Mutating a minibinder against a Nocardioides 2'-5' RNA ligase family protein

The surface covered by the binder consisted of an exposed strand edge, a hydrophobic patch beside it, a glycine-rich loop and several acidic side chains. It belongs to a 2'-5' RNA ligase family protein from Nocardioides, and the binder was a 71-residue miniprotein. All structures and binding outcomes here were computed, and none was measured.

Target sequence: MAVVTRMHSIELLPDAAGHDLVRADWTALTDAGLPSLADNTNASNAPHVTVVGAPSITAEHERLAVDLVAPMLPLTARVSGLGVLEGKRGRRALARLVEAPDPFVEAVLRLREAVGDRRYGGWLPHLSASLRLRPEQLGPALDALPDLEDATVTFTVLRRWDPEAGETRDLWSAPAR

Starting binder: MSKFTFYFVKRGKNGKRRIFQITYDSETDVATVKNVSSGKTKTFDVKDAKDINEAIRIIVDLLDNGVIDLE

Computed backbone of the complex, before any changes:
Amino acid sequence: MAVVTRMHSIELLPDAAGHDLVRADWTALTDAGLPSLADNTNASNAPHVTVVGAPSITAEHERLAVDLVAPMLPLTARVSGLGVLEGKRGRRALARLVEAPDPFVEAVLRLREAVGDRRYGGWLPHLSASLRLRPEQLGPALDALPDLEDATVTFTVLRRWDPEAGETRDLWSAPAR
Amino acid sequence: MSKFTFYFVKRGKNGKRRIFQITYDSETDVATVKNVSSGKTKTFDVKDAKDINEAIRIIVDLLDNGVIDLE
Repeated sequence: MAVVTRMHSIELLPDAAGHDLVRADWTALTDAGLPSLADNTNASNAPHVTVVGAPSITAEHERLAVDLVAPMLPLTARVSGLGVLEGKRGRRALARLVEAPDPFVEAVLRLREAVGDRRYGGWLPHLSASLRLRPEQLGPALDALPDLEDATVTFTVLRRWDPEAGETRDLWSAPAR
Repeated sequence: MSKFTFYFVKRGKNGKRRIFQITYDSETDVATVKNVSSGKTKTFDVKDAKDINEAIRIIVDLLDNGVIDLE
């Protein structure tokens, strides 16, 4: 029996326009009868990009994240395509891929190294729409999604997710647009 | 683990979806891109990229600008 390790994370949340962009993806999948992140009814469920995830995140890690990342918020990044990522148990994750500016990526990579998050061979920032599509559902999911034209998203909040406490906590908030 | 493979989907200028399989090797800084429809591949030395995100951006720009053609 595998031990289930809960993943703590530090996340970027978009402003209202970016939130609505990603929620449209969720809604499109749900309306097509497909799994989407809208299925998660937890009050903390929100569109986000994971900056770093690990089995534990300490107060020192949180301070480092604020020191390295918060000065660069609000952050405007390009969203230019979809990624189909390998999920658990043969399922597929579907997400919009984010292209962050080089200085921001450098800051995130330093944080990920300090925390020990080695996933993706670096950092693959993405805004998930679904985490558990079956392979045969990929075609229908791609057909259901809204326009895939390039867009920009502005991130304004750096947030801590603690799955063991079931809580989120804003580490830093930039002024809303 | 030094290699990461995923599928990247983007609309072409004609409005049709293009699907690419991308494999990135962080130890060698090499990325391989395959157009799923044509089967054509190209390998990139992305040693100047800081990580997979920048490597993808470089590859996507080259595809969008027509510098490489996997159709």

Initially, the binder's first strand paired with target Leu82 and Val84, while its helix lay near target Glu99 and Asp102. Each step mutated the best design so far, called the reference, and was compared with it.

Step 1, F8V/D51Y, was predicted to be affinity-neutral. Binder Phe8, on the first strand, had rested on target Gly81 and Leu97, and loop residue Asp51 on target Leu109. The variant could not be placed reliably, so whether the larger tyrosine offset the smaller valine was unknown. The reference stayed.

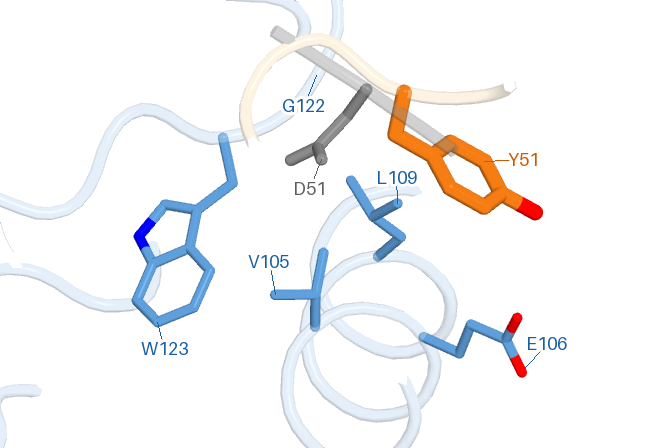
D51Y near target Glu106, Leu109 and Trp123, with the old side chain gray, the new one orange and target residues blue. Only one of the repeated predictions is pictured each time, with dashes for its possible hydrogen bonds; some don't hold up in repeat predictions, and the text doesn't count them.

With N53V in step 2, the modelled grip was looser than the reference's. Asn53, in the binder's helix, had only grazed target Val105, Trp123 and their neighbors. The new pose was uncertain, but valine cannot hydrogen-bond through its side chain and suits helices poorly, and either might have mattered.

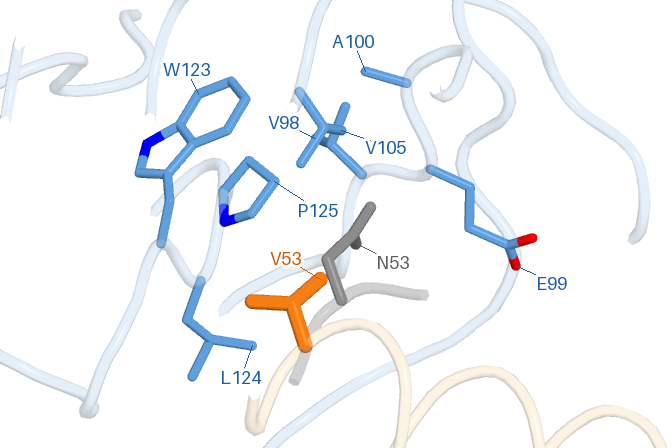
N53V among target Val98, Ala100, Val105, Trp123 and Pro125.

Step 3, V9M, had an unfavorable computed effect on binding. Binder Val9 had paired with the backbone of target Leu82 and leaned on Leu142. No dependable pose emerged, though a long, flexible methionine may have fitted this strand position less well.

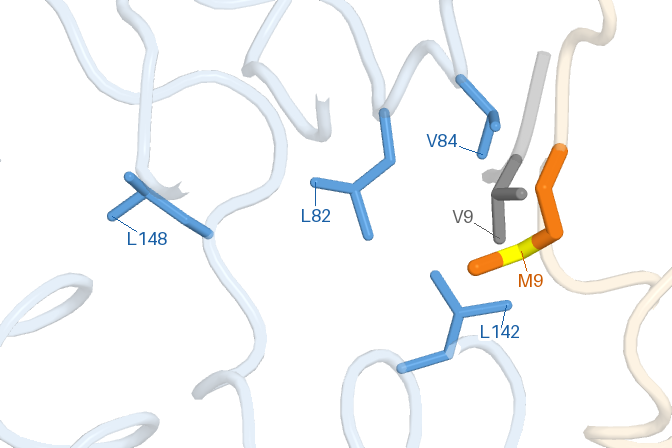
V9M beside target Leu82, Val84, Leu142 and Leu148.

Step 4 introduced F8Y/R11K, and predicted binding was impaired. The mutations added a hydroxyl to the ring lying on target Leu97 and shortened binder residue 11, which had formed a salt bridge with target Asp147. With the pose unresolved, neither could be blamed individually.

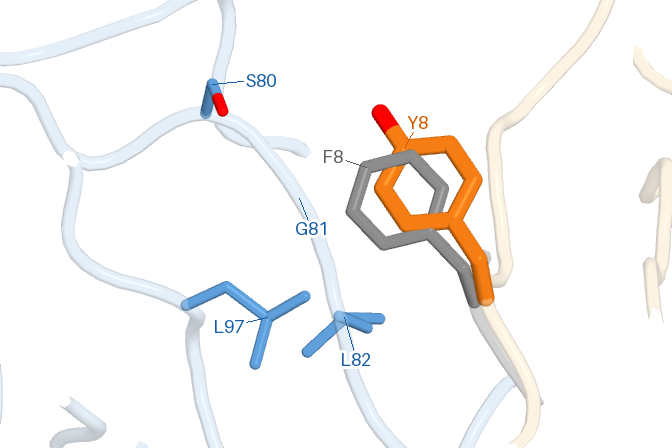
F8Y near target Ser80, Gly81, Leu82 and Leu97.

In step 5, F6E/R11N was expected to bind more weakly. Binder Phe6 had sat against target Leu85. Putting a charge on that greasy surface could have been costly, as could losing Arg11's salt bridge, but there was no trustworthy pose to check.

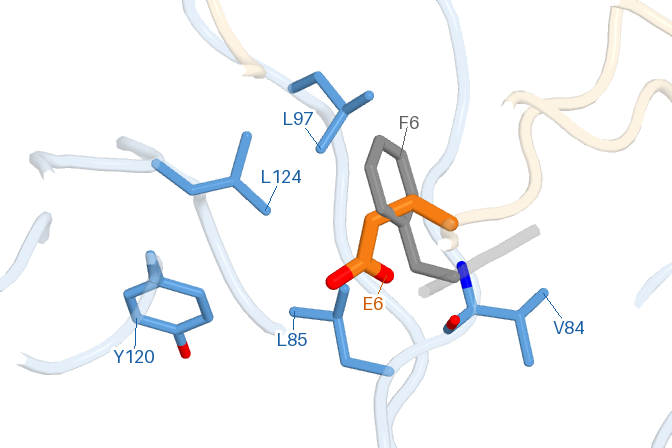
F6E facing target Leu85, Leu97, Tyr120 and Leu124.

Step 6, S26V/K50H, was an affinity-reducing change in the model. Both sites were in binder loops, where Ser26 had brushed target Gly121 and Lys50 had paired with target Glu106. The placement was unclear, although a mostly uncharged histidine would be a poor salt-bridge partner.

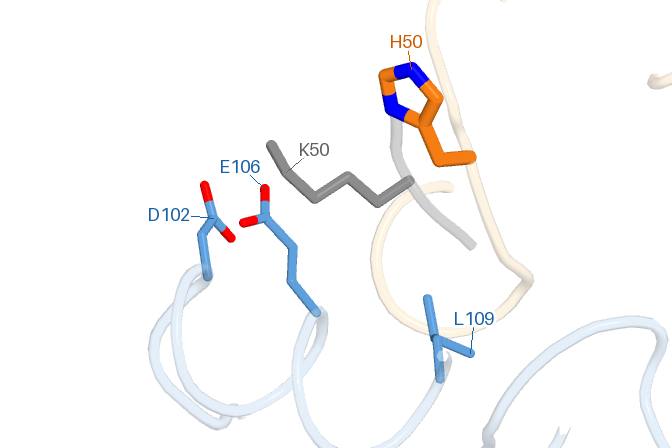
K50H near target Asp102, Glu106 and Leu109.

Once F6L was made in step 7, the predicted grip tightened. Where phenylalanine had pressed on target Leu85, leucine made only light contact with Val84, Leu85 and Leu124. Those contacts did not explain the gain, though a smaller hydrophobe may have let the strand settle more easily. This became the reference.

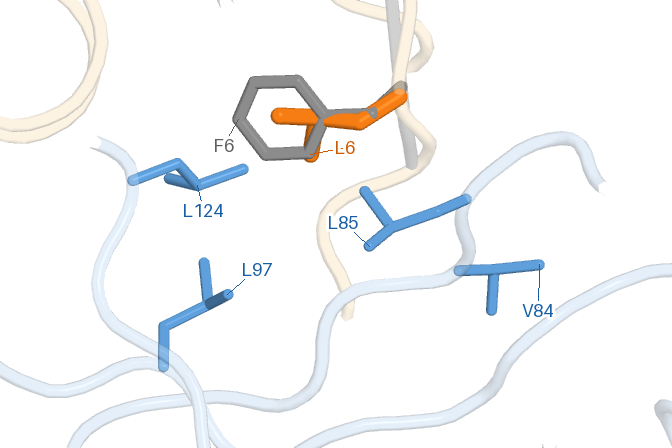
F6L beside target Val84, Leu85, Leu97 and Leu124.

For step 8, F8L/Y24D, the computed effect was unfavorable. The binder gave up the ring over target Gly81 and Leu97, along with a second-strand tyrosine that had skimmed target Tyr120 and Gly121. The complex was poorly defined, and the cost could have lain in the interface or the binder's own fold.

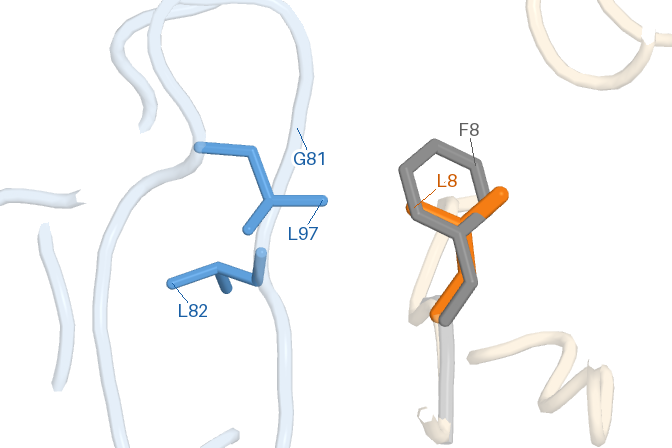
F8L against target Gly81, Leu82 and Leu97.

Step 9 brought S26G/K50G, followed by a large impairment of predicted binding. In the reference, binder Ser26 touched target Gly121, while Lys50 formed a salt bridge with target Asp102 and lay against Glu106. No firm pose was obtained. Glycines remove those side chains and loosen loops, either of which could explain the drop.

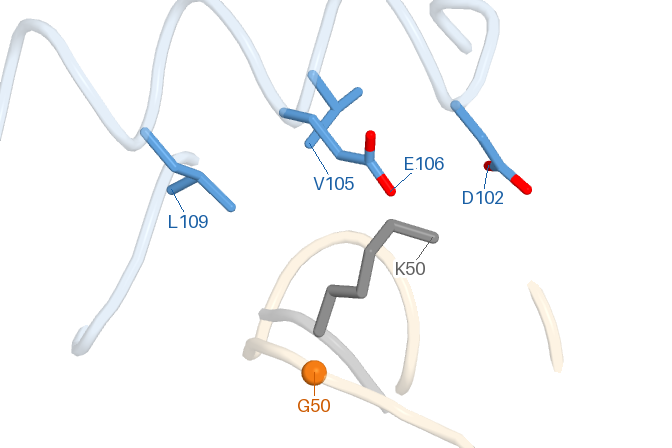
K50G near target Asp102, Val105, Glu106 and Leu109.

The step 10 variant, F4P/R57K, was expected to bind less tightly. Binder Phe4 had covered target Leu85, Tyr120 and Leu124, and Arg57 had reached from the helix to target Glu99 and Asp102. Proline tends to disrupt strands and lysine offers fewer hydrogen bonds than arginine, but the uncertain pose left the cause open.

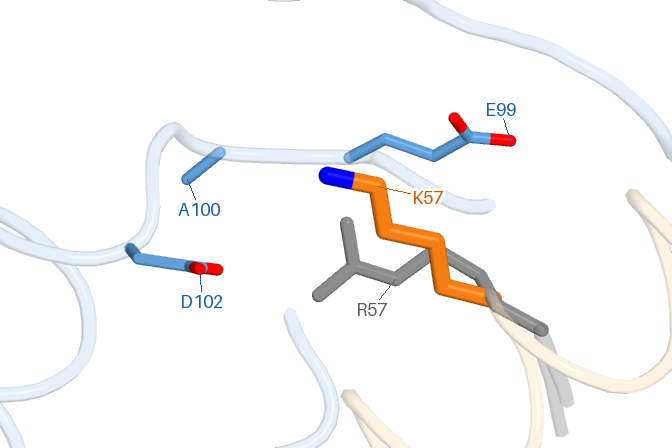
R57K beside target Glu99, Ala100 and Asp102.

Step 11, D61R/D64N, was predicted to be strongly affinity-enhancing. Neither aspartate in the binder's helix had held a steady target contact. Now Arg61 lay against target Glu99 and formed a salt bridge with Asp102, while Asn64 hydrogen-bonded to Glu99 and, through its backbone, to target Arg78. Replacing two negative charges near an acidic patch probably relieved repulsion, though the mutations were not tested separately.

The pose also shifted. Binder Phe4 lost its hydrophobic contacts, Phe8 reached target Leu82, Asp51 met target Gly121, and Asn53 bonded to the backbone of target Tyr120. This variant became the reference.

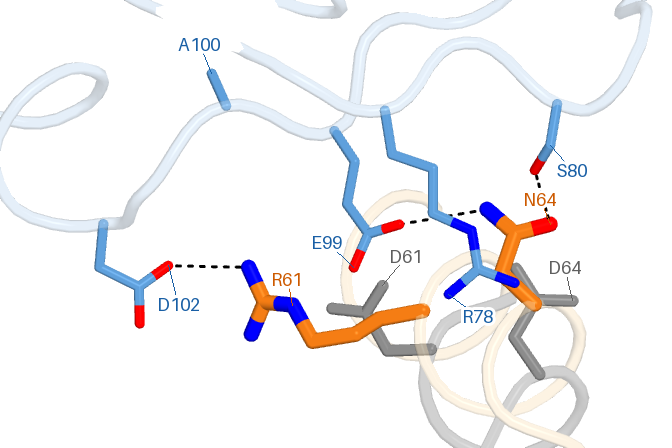
D61R/D64N near target Arg78, Glu99 and Asp102, with the old binder laid onto the new pose.

With Y7L in step 12, the modelled grip was about as tight as before. Both residues paired with the backbone of target Val84 and rested against it, suggesting that the ring was dispensable. The reference kept tyrosine.

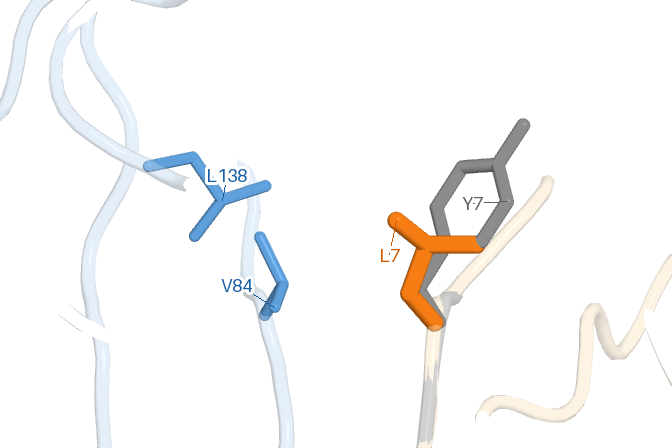
Y7L next to target Val84 and Leu138.

Step 13, F8Y/N53Q, had a favorable computed effect. Binder Tyr8 kept the ring's contacts with target Gly81, Leu82 and Leu97 and added a hydrogen bond to the Gly81 backbone. Gln53 retained the bond to target Tyr120 and the contacts with Trp123 and Leu124, while gaining Gly122 and a backbone pairing with Gly121. Binder Ile52 also bonded to Gly121, although Asn64 lost its bond to target Arg78.

Exposed backbone around glycines suits such polar partners, but the credit belonged to the pair, which was carried forward. F8Y had been part of a losing variant in step 4, with a different partner mutation and before the pose shifted.

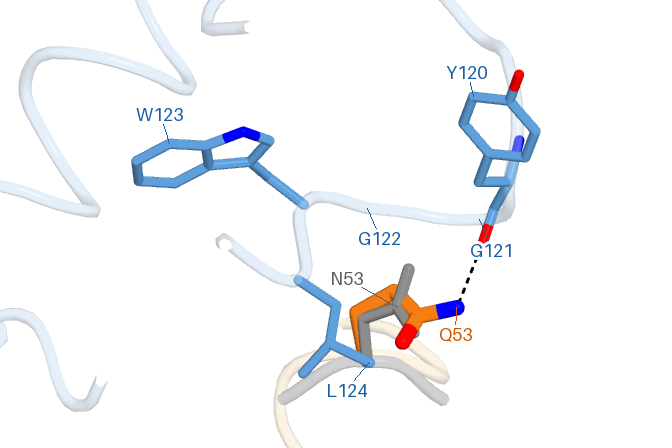
N53Q along target Tyr120, Gly121, Gly122, Trp123 and Leu124.

Step 14 made Y8F/R61T, and modelled binding suffered. Binder Phe8 packed as tyrosine had but lacked the bond to target Gly81, and Thr61 hydrogen-bonded to target Glu99 in place of the Asp102 salt bridge. Either loss could have been responsible, and the reference stood.

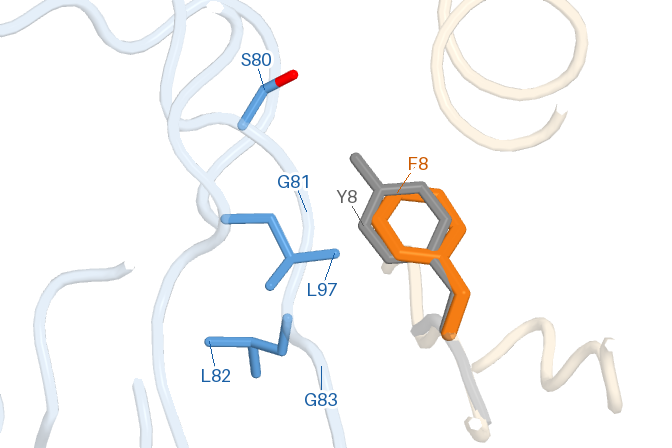
Y8F beside target Gly81, Leu82 and Leu97.

In step 15, Y7W/V9L was expected to bind about as tightly as the reference, and was not kept. The new binder residues preserved the backbone pairing with target Val84 and Leu82 and the packing on Val84 and Leu142. The extra bulk apparently bought nothing.

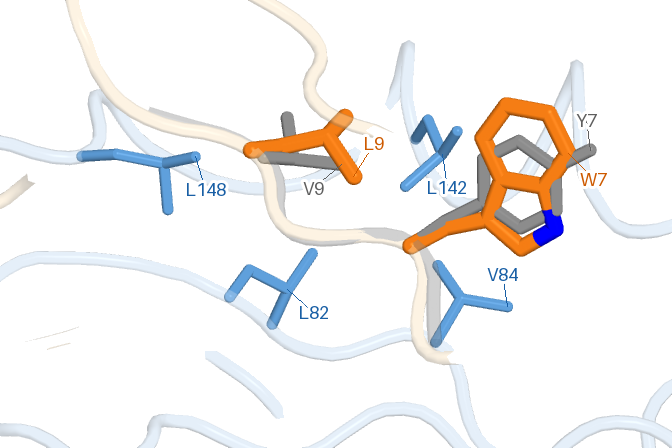
Y7W/V9L near target Leu82, Val84, Leu142 and Leu148.

Step 16, I19R, was predicted to be affinity-neutral. Ile19, on the binder's second strand, had no stable target contact, and arginine only grazed target Leu142. Salt bridges appeared from binder Lys10 to target Asp150 and from Lys50 to target Glu106, while binder Arg17 left Leu142. The reference was unchanged.

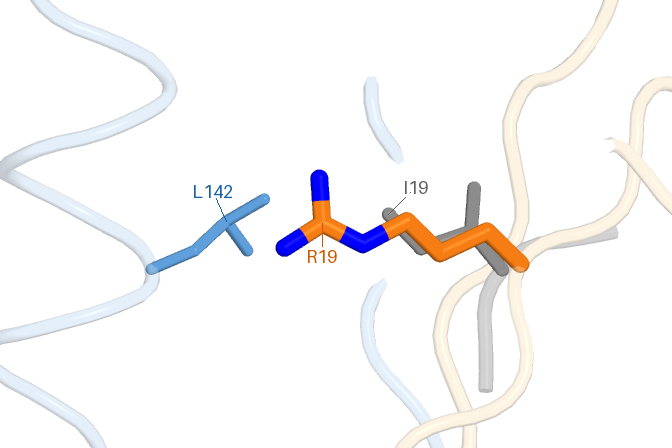
I19R near target Leu142.

The best design was the one from step 13, carrying F6L/F8Y/N53Q/D61R/D64N. Its predicted binding was far better than the starting binder's, and its interface was modelled with confidence.

Final binder: MSKFTLYYVKRGKNGKRRIFQITYDSETDVATVKNVSSGKTKTFDVKDAKDIQEAIRIIVRLLNNGVIDLE

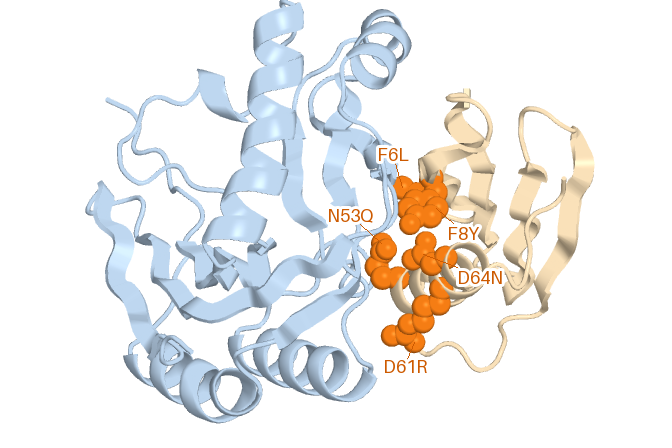
The final complex, with the target pale blue, the binder pale orange and side chains that differ from the start shown as orange spheres.

For this target, the predictions favored a binder strand paired with target Leu82 and Val84, with leucine at binder position 6 against target Leu85, a tyrosine at 8 covering Leu97 and bonding to Gly81, and valine or leucine at 9 against Leu142. Position 7 tolerated tyrosine, leucine or tryptophan. On the helix, they favored glutamine at 53 for the target's Tyr120 to Leu124 loop, arginine at 61 for Asp102 and asparagine at 64 for Glu99, with binder Ile56 and Val60 resting on target Leu124 and Leu97.

The predictions argued against the aspartate pair at 61 and 64 and, in the starting context, methionine at 9 and valine at 53. A charge at 6, proline at 4 and glycines at 26 and 50 also looked best avoided, though each was tested only alongside another mutation.